The target was Immunity protein 50 from Enterobacterales.

Target sequence: MDSSDKMIFWNELDGAALLNRVFSEPVKISHVELFDFSVNRNGPSVIVSFDLIDQLPDKAPPKWGEFNRCRCGINCGGVDELEINGISTRLNALVIISSIDGTNYVRFLSEKFKLSLKCKHIQFMGPSVYLDG

Starting minibinder: SEIKRKFEAALDIIREEKPHLYILEIKEKEDYSFAMFVDDDLTETIQVILYYSDDRDGLDILLSEDVDEDLAADLRAVLN

Backbone model:
Amino acid sequence: MDSSDKMIFWNELDGAALLNRVFSEPVKISHVELFDFSVNRNGPSVIVSFDLIDQLPDKAPPKWGEFNRCRCGINCGGVDELEINGISTRLNALVIISSIDGTNYVRFLSEKFKLSLKCKHIQFMGPSVYLDG
Amino acid sequence: SEIKRKFEAALDIIREEKPHLYILEIKEKEDYSFAMFVDDDLTETIQVILYYSDDRDGLDILLSEDVDEDLAADLRAVLN
């Protein structure tokens, strides 16, 4: 069986230690609601921000206040091979992240939008929370 | 270690602007090193990855996005 090291939980990424502090269970990599992405040619880097679907912090500090949304993101550094197909706003996408021999492969897939990239490093960003009214 | 000393020097620089931050985590791995700086309320974080790239023949530094330009320049200088 040819294997890739598919990542199962967001908690596996560098910078994801805060997830361990505010979620009692590991946070599975699956579908997210895409918010935005940006490309910096001088990195080269790609930042993708999104909200978790059906997963909220269950042991958040009191100073976080009231919330019903959880914003996360990834900052992909040392990007090689970037493909973006389609245009859409606020959509659910399946996230697949795998690592093979030190190279990370990141994909955000939906019916109308596909983002794929290779990168050397992934930093998890967040979580942060907000109230969407 | 030398990497730990670099991250501790980085913390000194960070604390000039954000005196309440501390190092939550340092990871030293074969291909890269990582540090995460946080406050007690988990409302501010700074992340740093250091790695050597054969393609760039030198040290690369990845900082979290919310680091302002002046702080980023100081951090890059100290982590070099």
């Amino acid at each position: 069986m040819d294997s890739s090291d598919k990542m199962i939980f967001w908690n596996e990424l560098d910078g994801a230690a805060l997830l361990n502090r505010v979620f009692s269970e590991p946070v599975k990599i699956s579908h997210v609601e895409l918010f935005d992405f940006s490309v910096n040619r001088n990195g080269p880097s790609v930042i993708v921000s999104f909200d978790l679907i059906d997963q909220l912090p269950d042991k958040a500090p009191p100073k976080w206040g009231e919330f019903n949304r959880c914003r996360c993101g990834i900052n992909c550094g040392g990007v090689d091979e970037l493909e973006i197909n389609g245009i859409s706003t606020r959509l659910n996408a399946l996230v697949i992240i795998s690592s093979i021999d030190g190279t990370n492969y990141v994909r955000f897939l939906s019916e109308k939008f596909k983002l794929s990239l290779k990168c050397k490093h992934i930093q998890f960003m967040g979580p942060s929370v907000y109230l969407d009214g | 270690s030398e990497i730990k000393r670099k991250f501790e020097a980085a913390l000194d620089i960070i604390r000039e602007e954000k005196p309440h931050l501390y190092i939550l985590e340092i990871k030293e791995k074969e291909d890269y090193s990582f540090a995460m700086f946080v406050d007690d309320d988990l409302t501010e974080t700074i992340q740093v990855i250091l790695y050597y790239s054969d393609d760039r023949d030198g040290l690369d530094i990845l900082l979290s996005e919310d680091v302002d330009e002046d702080l980023a320049a100081d951090l890059r200088a100290v982590l070099n």

All structures and binding effects described here came from computation, not from experiment.

## Step 1: Proline in the third strand

The mutation p.Tyr52Pro replaced a tyrosine in the binder's third strand that had no lasting contact with the target. The result was a predicted gain, and this design became the running best. Pro52 did not engage the target either, so the contacts left the gain unexplained.

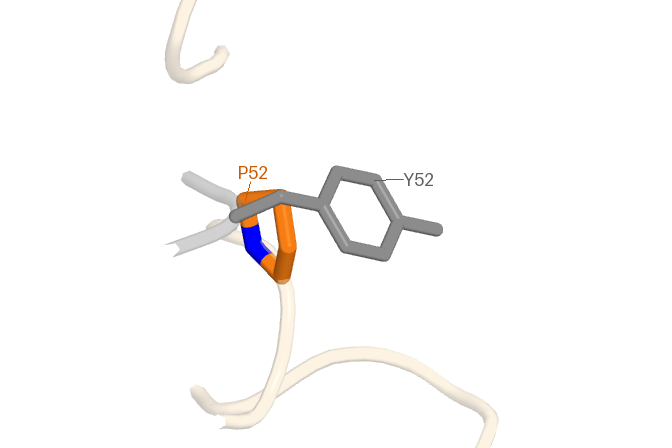
The p.Tyr52Pro site, with the old side chain gray and the new one orange; target residues, blue in these close-ups, are here too distant to appear. The close-ups each come from a single predicted structure, whose polar contacts are dashed; only those that persist from model to model count as bonds in the text.

## Step 2: Two polar residues made nonpolar

In p.Gln47Leu/p.Asp60Met, the binder gave up a third-strand glutamine that hydrogen-bonded to the backbone of target Phe124, and a fourth-strand aspartate with no regular partner. Predicted binding was much stronger, and both mutations were kept.

Leu47 only grazed target Gln123 and Met125, while Met60 rested against target Asn42. The binder shifted, bringing its Leu24 onto target Leu18 and its Glu25 into a hydrogen bond with the backbone of target Gly15, though also near the like charge of target Asp14. Nonpolar side chains may have suited this face because they cost less to withdraw from water, but neither mutation could be credited alone.

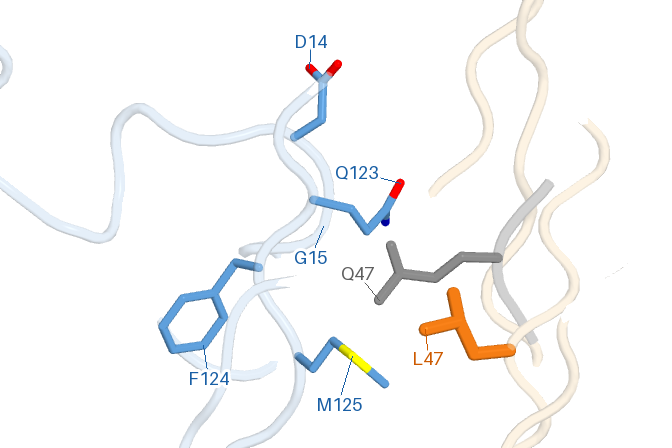
The p.Gln47Leu site with target Asp14, Gly15, Gln123, Phe124 and Met125.

## Step 3: A larger residue in the first helix

Binder Ala10, a helix residue making no persistent target contact, was enlarged by p.Ala10Ile. Predicted binding was essentially unchanged, and the running best stood. Ile10 also stayed clear of the target. Elsewhere, contacts were traded: binder Tyr51 gained a hydrogen bond to the backbone of target Gly78, for example, while binder Phe34 left target Gln123.

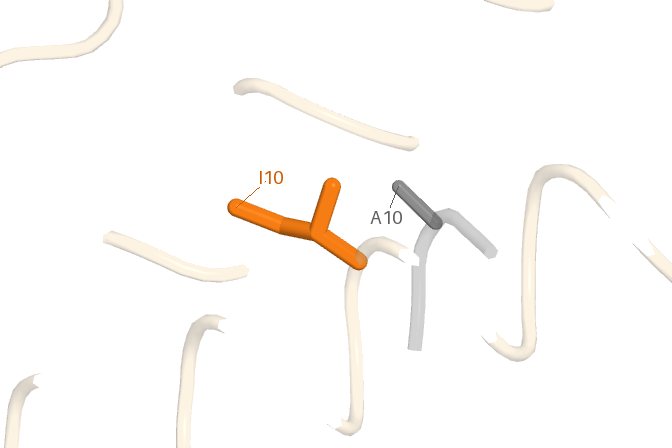
The p.Ala10Ile site, with no target residue near enough to show.

## Step 4: Proline in a loop

The mutation p.Glu65Pro removed a binder loop glutamate that had no stable target partner in the running best. It made no appreciable difference to predicted binding and was not retained. Proline found no partner either, and the loss of packing by binder Phe34 on target Gln123 and binder Thr43 on target Lys63 seemed to cost little.

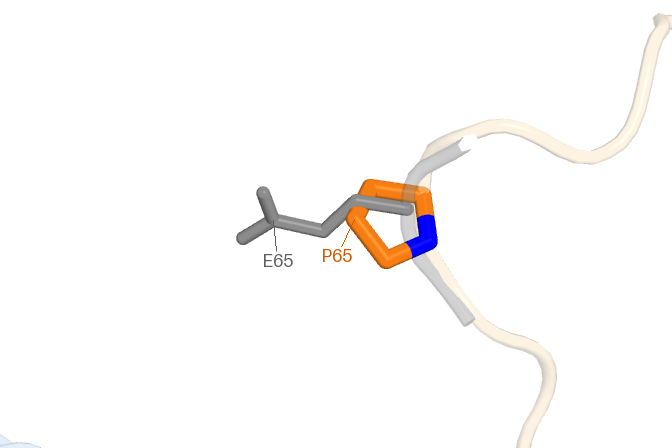
The p.Glu65Pro site, with the target out of drawing range.

## Step 5: Branching in the fourth strand

Binder Met60, which lay against target Asn42, was changed by p.Met60Ile. The variant was predicted to bind about as tightly as the running best, so methionine stayed. Ile60 no longer reached Asn42, suggesting that this contact was dispensable or was offset by new packing of binder Tyr51 on target Gly43.

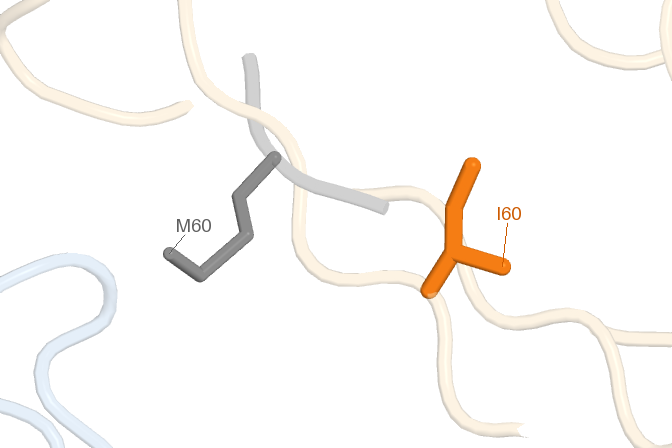
The p.Met60Ile site, with the old binder overlaid on the new pose and no target residue in range.

## Step 6: A leucine isomer and a loop proline

The pair p.Leu47Ile/p.Asp55Pro altered binder Leu47, which brushed target Gln123 and Met125, and a loop aspartate with no sustained contact. Neither a gain nor a loss was predicted, and both mutations were set aside. Ile47 still brushed Gln123, and Pro55 remained unengaged. At this stage, position 47 apparently accepted either nonpolar shape.

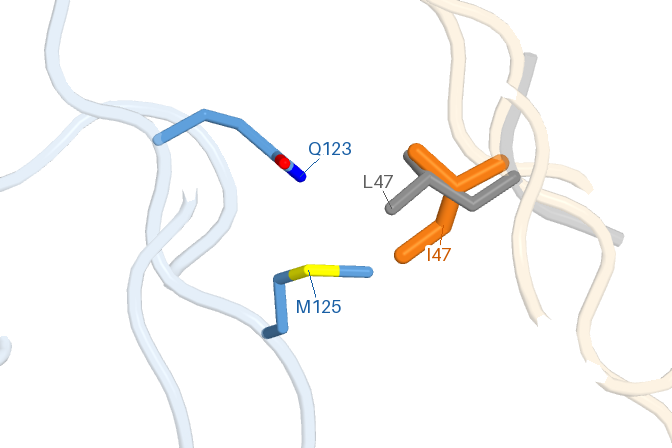
The p.Leu47Ile site beside target Gln123 and Met125.

## Step 7: A charge at position 42

The mutation p.Leu42Arg replaced a binder loop leucine that nestled against target Leu18 and Pro61 and made a backbone hydrogen bond to target Trp64. A large predicted loss followed, and leucine was retained.

Arg42 preserved the backbone bond and the Leu18 contact, but lost Pro61 and placed its positive charge near target Arg21. Repulsion and a poorer fit to the nonpolar patch were the likely causes.

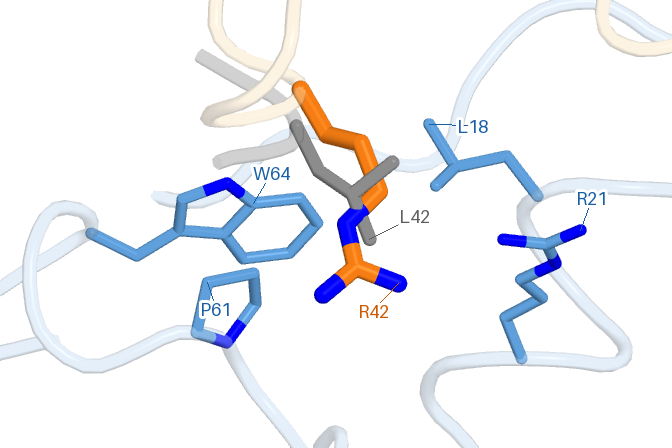
The p.Leu42Arg site among target Leu18, Arg21, Pro61 and Trp64.

## Step 8: Two aromatic residues made polar

In p.Tyr32Glu/p.Phe34Ser, two binder rings were replaced. Tyr32, in a loop, had leaned on target His121, and Phe34, in the second strand, had covered target Asp14, Gly15 and Gln123. The variant was predicted to bind far more weakly and was discarded.

No reliable bound arrangement emerged, so new contacts could not be assigned. Removing both rings probably stripped away much packing surface, and Glu32 may have been repelled by target Asp14, but the two effects could not be separated.

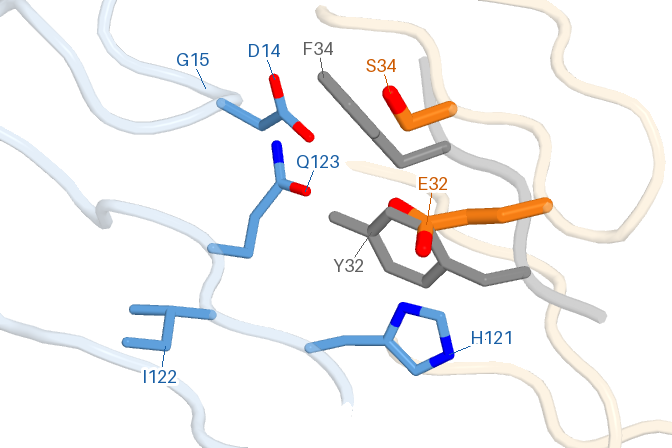
The p.Tyr32Glu/p.Phe34Ser sites with target Asp14, Gly15, His121, Ile122 and Gln123.

## Step 9: A ring at 42 and an acid at 60

The pair p.Leu42Tyr/p.Met60Asp changed the binder leucine seated on target Leu18 and Pro61, along with the methionine touching target Asn42. Predicted binding was much weaker, leaving the running best in place.

The binder could not be positioned with confidence. Tyrosine may have been too bulky or polar for the leucine's site, and restoring Asp60 may have undone part of step 2; either or both could have been responsible.

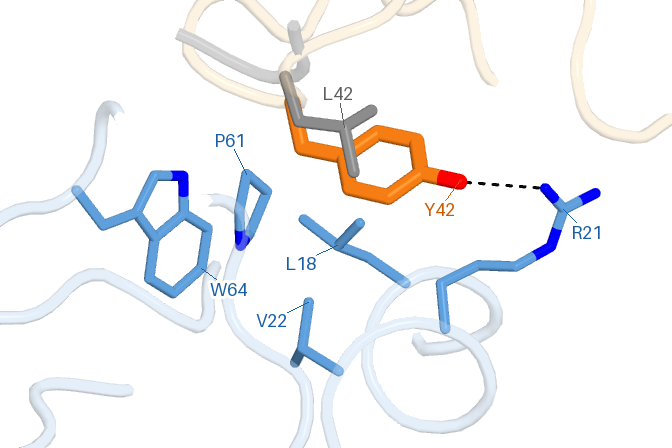
The p.Leu42Tyr site with target Leu18, Arg21, Val22, Pro61 and Trp64.

## Step 10: A loop acid and a strand hydroxyl

Next came p.His20Asp/p.Ile49Thr. Binder His20 lay in a loop without a consistent target contact, whereas Ile49, in the third strand, pressed on target Gln123. The design was predicted to bind more tightly and became the running best.

Thr49 hydrogen-bonded to Gln123 and packed against target His121, while Asp20 stayed uninvolved. In the shifted pose, binder Tyr32 regained target Asp14, binder Asp41 recovered a backbone hydrogen bond to target Trp64, and binder Glu25 moved away from the charge of Asp14. Threonine plausibly suited its polar neighbours by adding a hydroxyl to a branched, strand-favoring shape, although it was not tested alone.

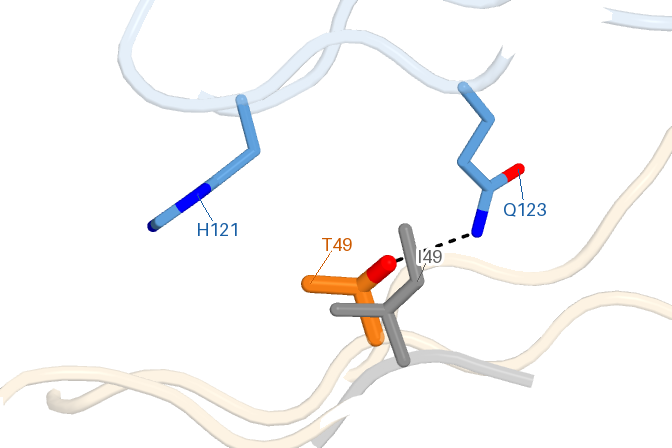
The p.Ile49Thr site with target His121 and Gln123, the old binder overlaid on the new pose.

## Step 11: One ring added, another removed

The mutations p.Glu25Phe/p.Tyr32Asn replaced the binder's first-strand glutamate, then just touching target Ala17, and the tyrosine that hydrogen-bonded to target Asp14 while packing on Asp14 and His121. The predicted loss was large, and neither was carried forward.

Phe25 spread over target Asp14, Gly15 and Ala17, but Asn32 kept only His121. The binder also moved, lifting its Met36 and Leu47 off Gly15. Together with step 8, this suggested a need for Tyr32, though both steps included a second mutation.

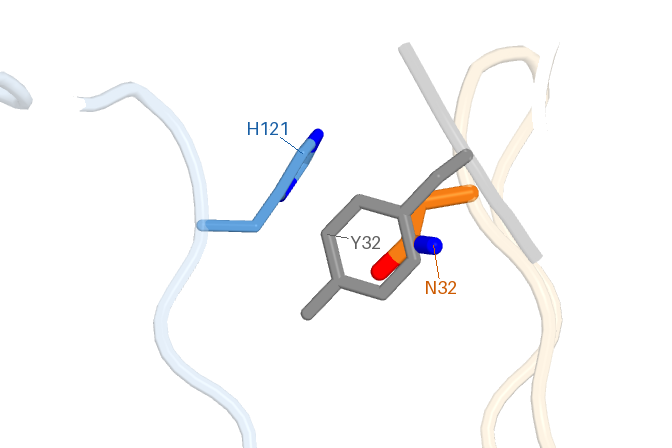
The p.Tyr32Asn site beside target His121, with the old binder superimposed on the new pose.

## Step 12: The first helix revisited

The mutation p.Ala10Ile was tried on the newer running best, where binder Ala10 still lacked a target partner. Predicted binding was stronger, and the mutation was adopted.

Ile10 made no direct contact, but binder Leu24 settled back onto target Ala17 and Leu18, even as binder Glu25 again approached target Asp14. The larger side chain may have adjusted the binder's internal packing. Since it had been neutral in step 3, its benefit apparently depended on the mutations from step 10.

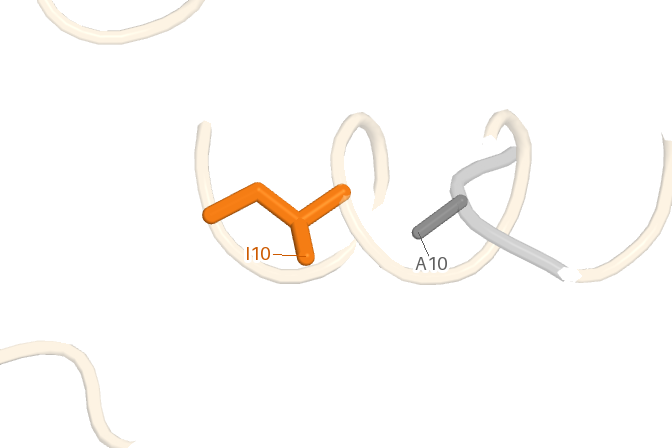
The p.Ala10Ile site in the newer design, with no target residue close enough to draw.

## Step 13: Histidine in the third strand

Binder Val48, which only skimmed target Gln123, underwent p.Val48His. This brought a large predicted loss, so valine remained.

His48 held no lasting target contact, and the pose changed. Binder Lys29 gained a salt bridge to target Asp14, but binder Tyr32 lost both its packing and its hydrogen bond there. Valine favors strands and may have supported the sheet that positioned the contacting residues.

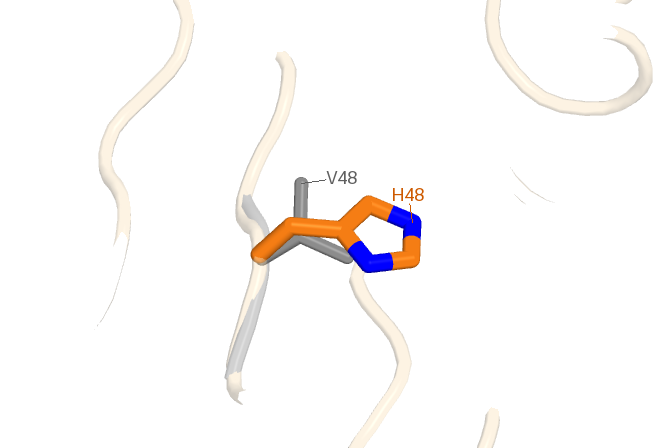
The p.Val48His site, with the old binder laid over the new pose and no target residue within range.

## Step 14: Two strand tyrosines

In p.Tyr22Ile/p.Tyr51Asn, the first binder tyrosine had lightly touched target Arg21. The second had packed against target Lys120 and His121 and hydrogen-bonded to the backbone of target Gly78. The variant was predicted to bind much more weakly than the running best and was dropped.

Ile22 had no regular partner, and Asn51 hydrogen-bonded to target Asn75 in a shifted pose. That bond probably could not replace the tyrosine's combined reach and packing, though the mutation at 22 may also have contributed.

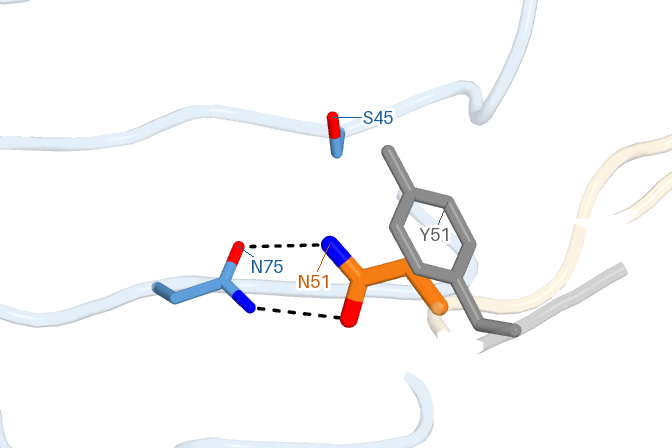
The p.Tyr51Asn site with target Ser45 and Asn75, the old binder superimposed on the new pose.

## Step 15: Branching beside target Gln123

The pair p.Leu47Ile/p.Ser64Thr changed binder Leu47, now packed against target Gln123, and a loop serine that grazed target Asn75 and Gln123. Predicted binding was far weaker, and the running best was unchanged.

Both new residues kept their predecessors' contacts, which therefore did not explain the loss. Farther away, binder Glu25 lost contacts with target Gly15 and Ala16, and binder Met36 left target Leu18. Because Ile47 had been tolerated in step 6, the cause may have been Thr64, the altered background or their combination with it.

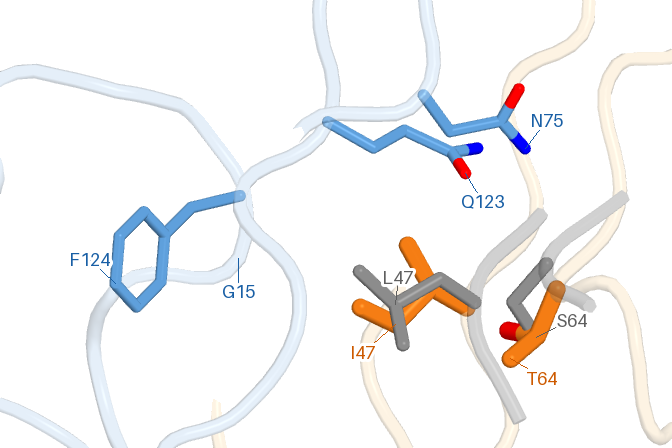
The p.Leu47Ile/p.Ser64Thr sites with target Gly15, Asn75, Gln123 and Phe124.

## Step 16: Two threonines in the third strand

With p.Leu47Thr/p.Tyr51Thr, the binder exchanged the leucine resting on target Gln123 and the tyrosine spanning target Gly78, Lys120 and His121. The outcome was a large predicted loss, and neither mutation was kept.

Thr47 hydrogen-bonded to Gln123, and Thr51 both bonded to and packed against His121, but the Gly78 and Lys120 contacts disappeared. As in step 14, new hydrogen bonds from short side chains seemed a poor substitute for broader packing, although the blame could not be apportioned.

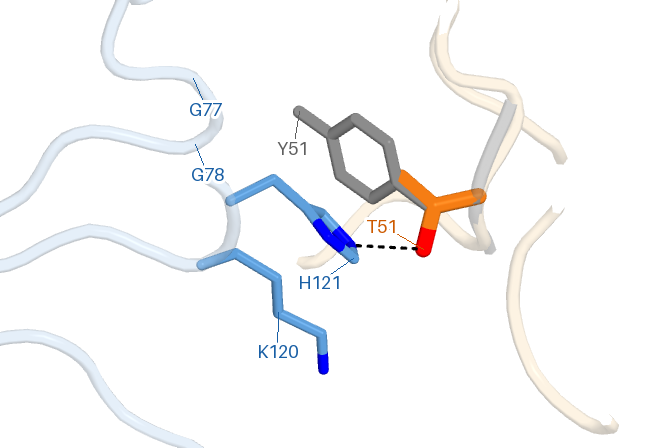
The p.Tyr51Thr site with target Gly77, Gly78, Lys120 and His121.

## The resulting binder

The overall best design came from step 12 and carried p.Ala10Ile/p.His20Asp/p.Gln47Leu/p.Ile49Thr/p.Tyr52Pro/p.Asp60Met. It was predicted to bind far more tightly than the starting design, through a confidently modelled interface.

Final sequence: SEIKRKFEAILDIIREEKPDLYILEIKEKEDYSFAMFVDDDLTETILVTLYPSDDRDGLMILLSEDVDEDLAADLRAVLN

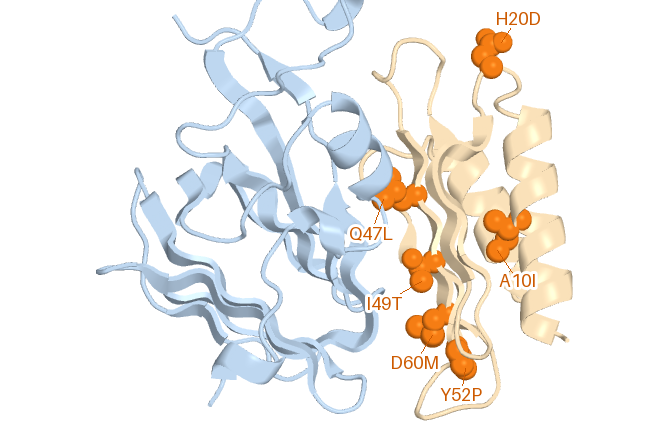
The final complex, with the target pale blue, the binder pale orange and the side chains that differ from the start as orange spheres.

The predictions favored a binder that combined aromatic and nonpolar packing with well-placed polar groups. Around target Asp14 and Gly15, this meant rings at binder positions 32 and 34, accompanied by Met36 and a salt bridge from Lys27. The target patch formed by Leu18, Arg21, Pro61 and Trp64 preferred leucine at binder position 42. Along target Lys120, His121 and Gln123, the favored binder strand offered a nonpolar residue at 47, a small hydroxyl-bearing one at 49 and tyrosine at 51. Several of these preferences rested on paired mutations. Binder Ile10, Val48 and Pro52 also mattered, despite little or no direct contact.

The predictions argued against a positive charge at binder position 42 beside target Arg21, against histidine at binder position 48, and against trading the binder's interface rings for smaller polar side chains, even where those formed new hydrogen bonds.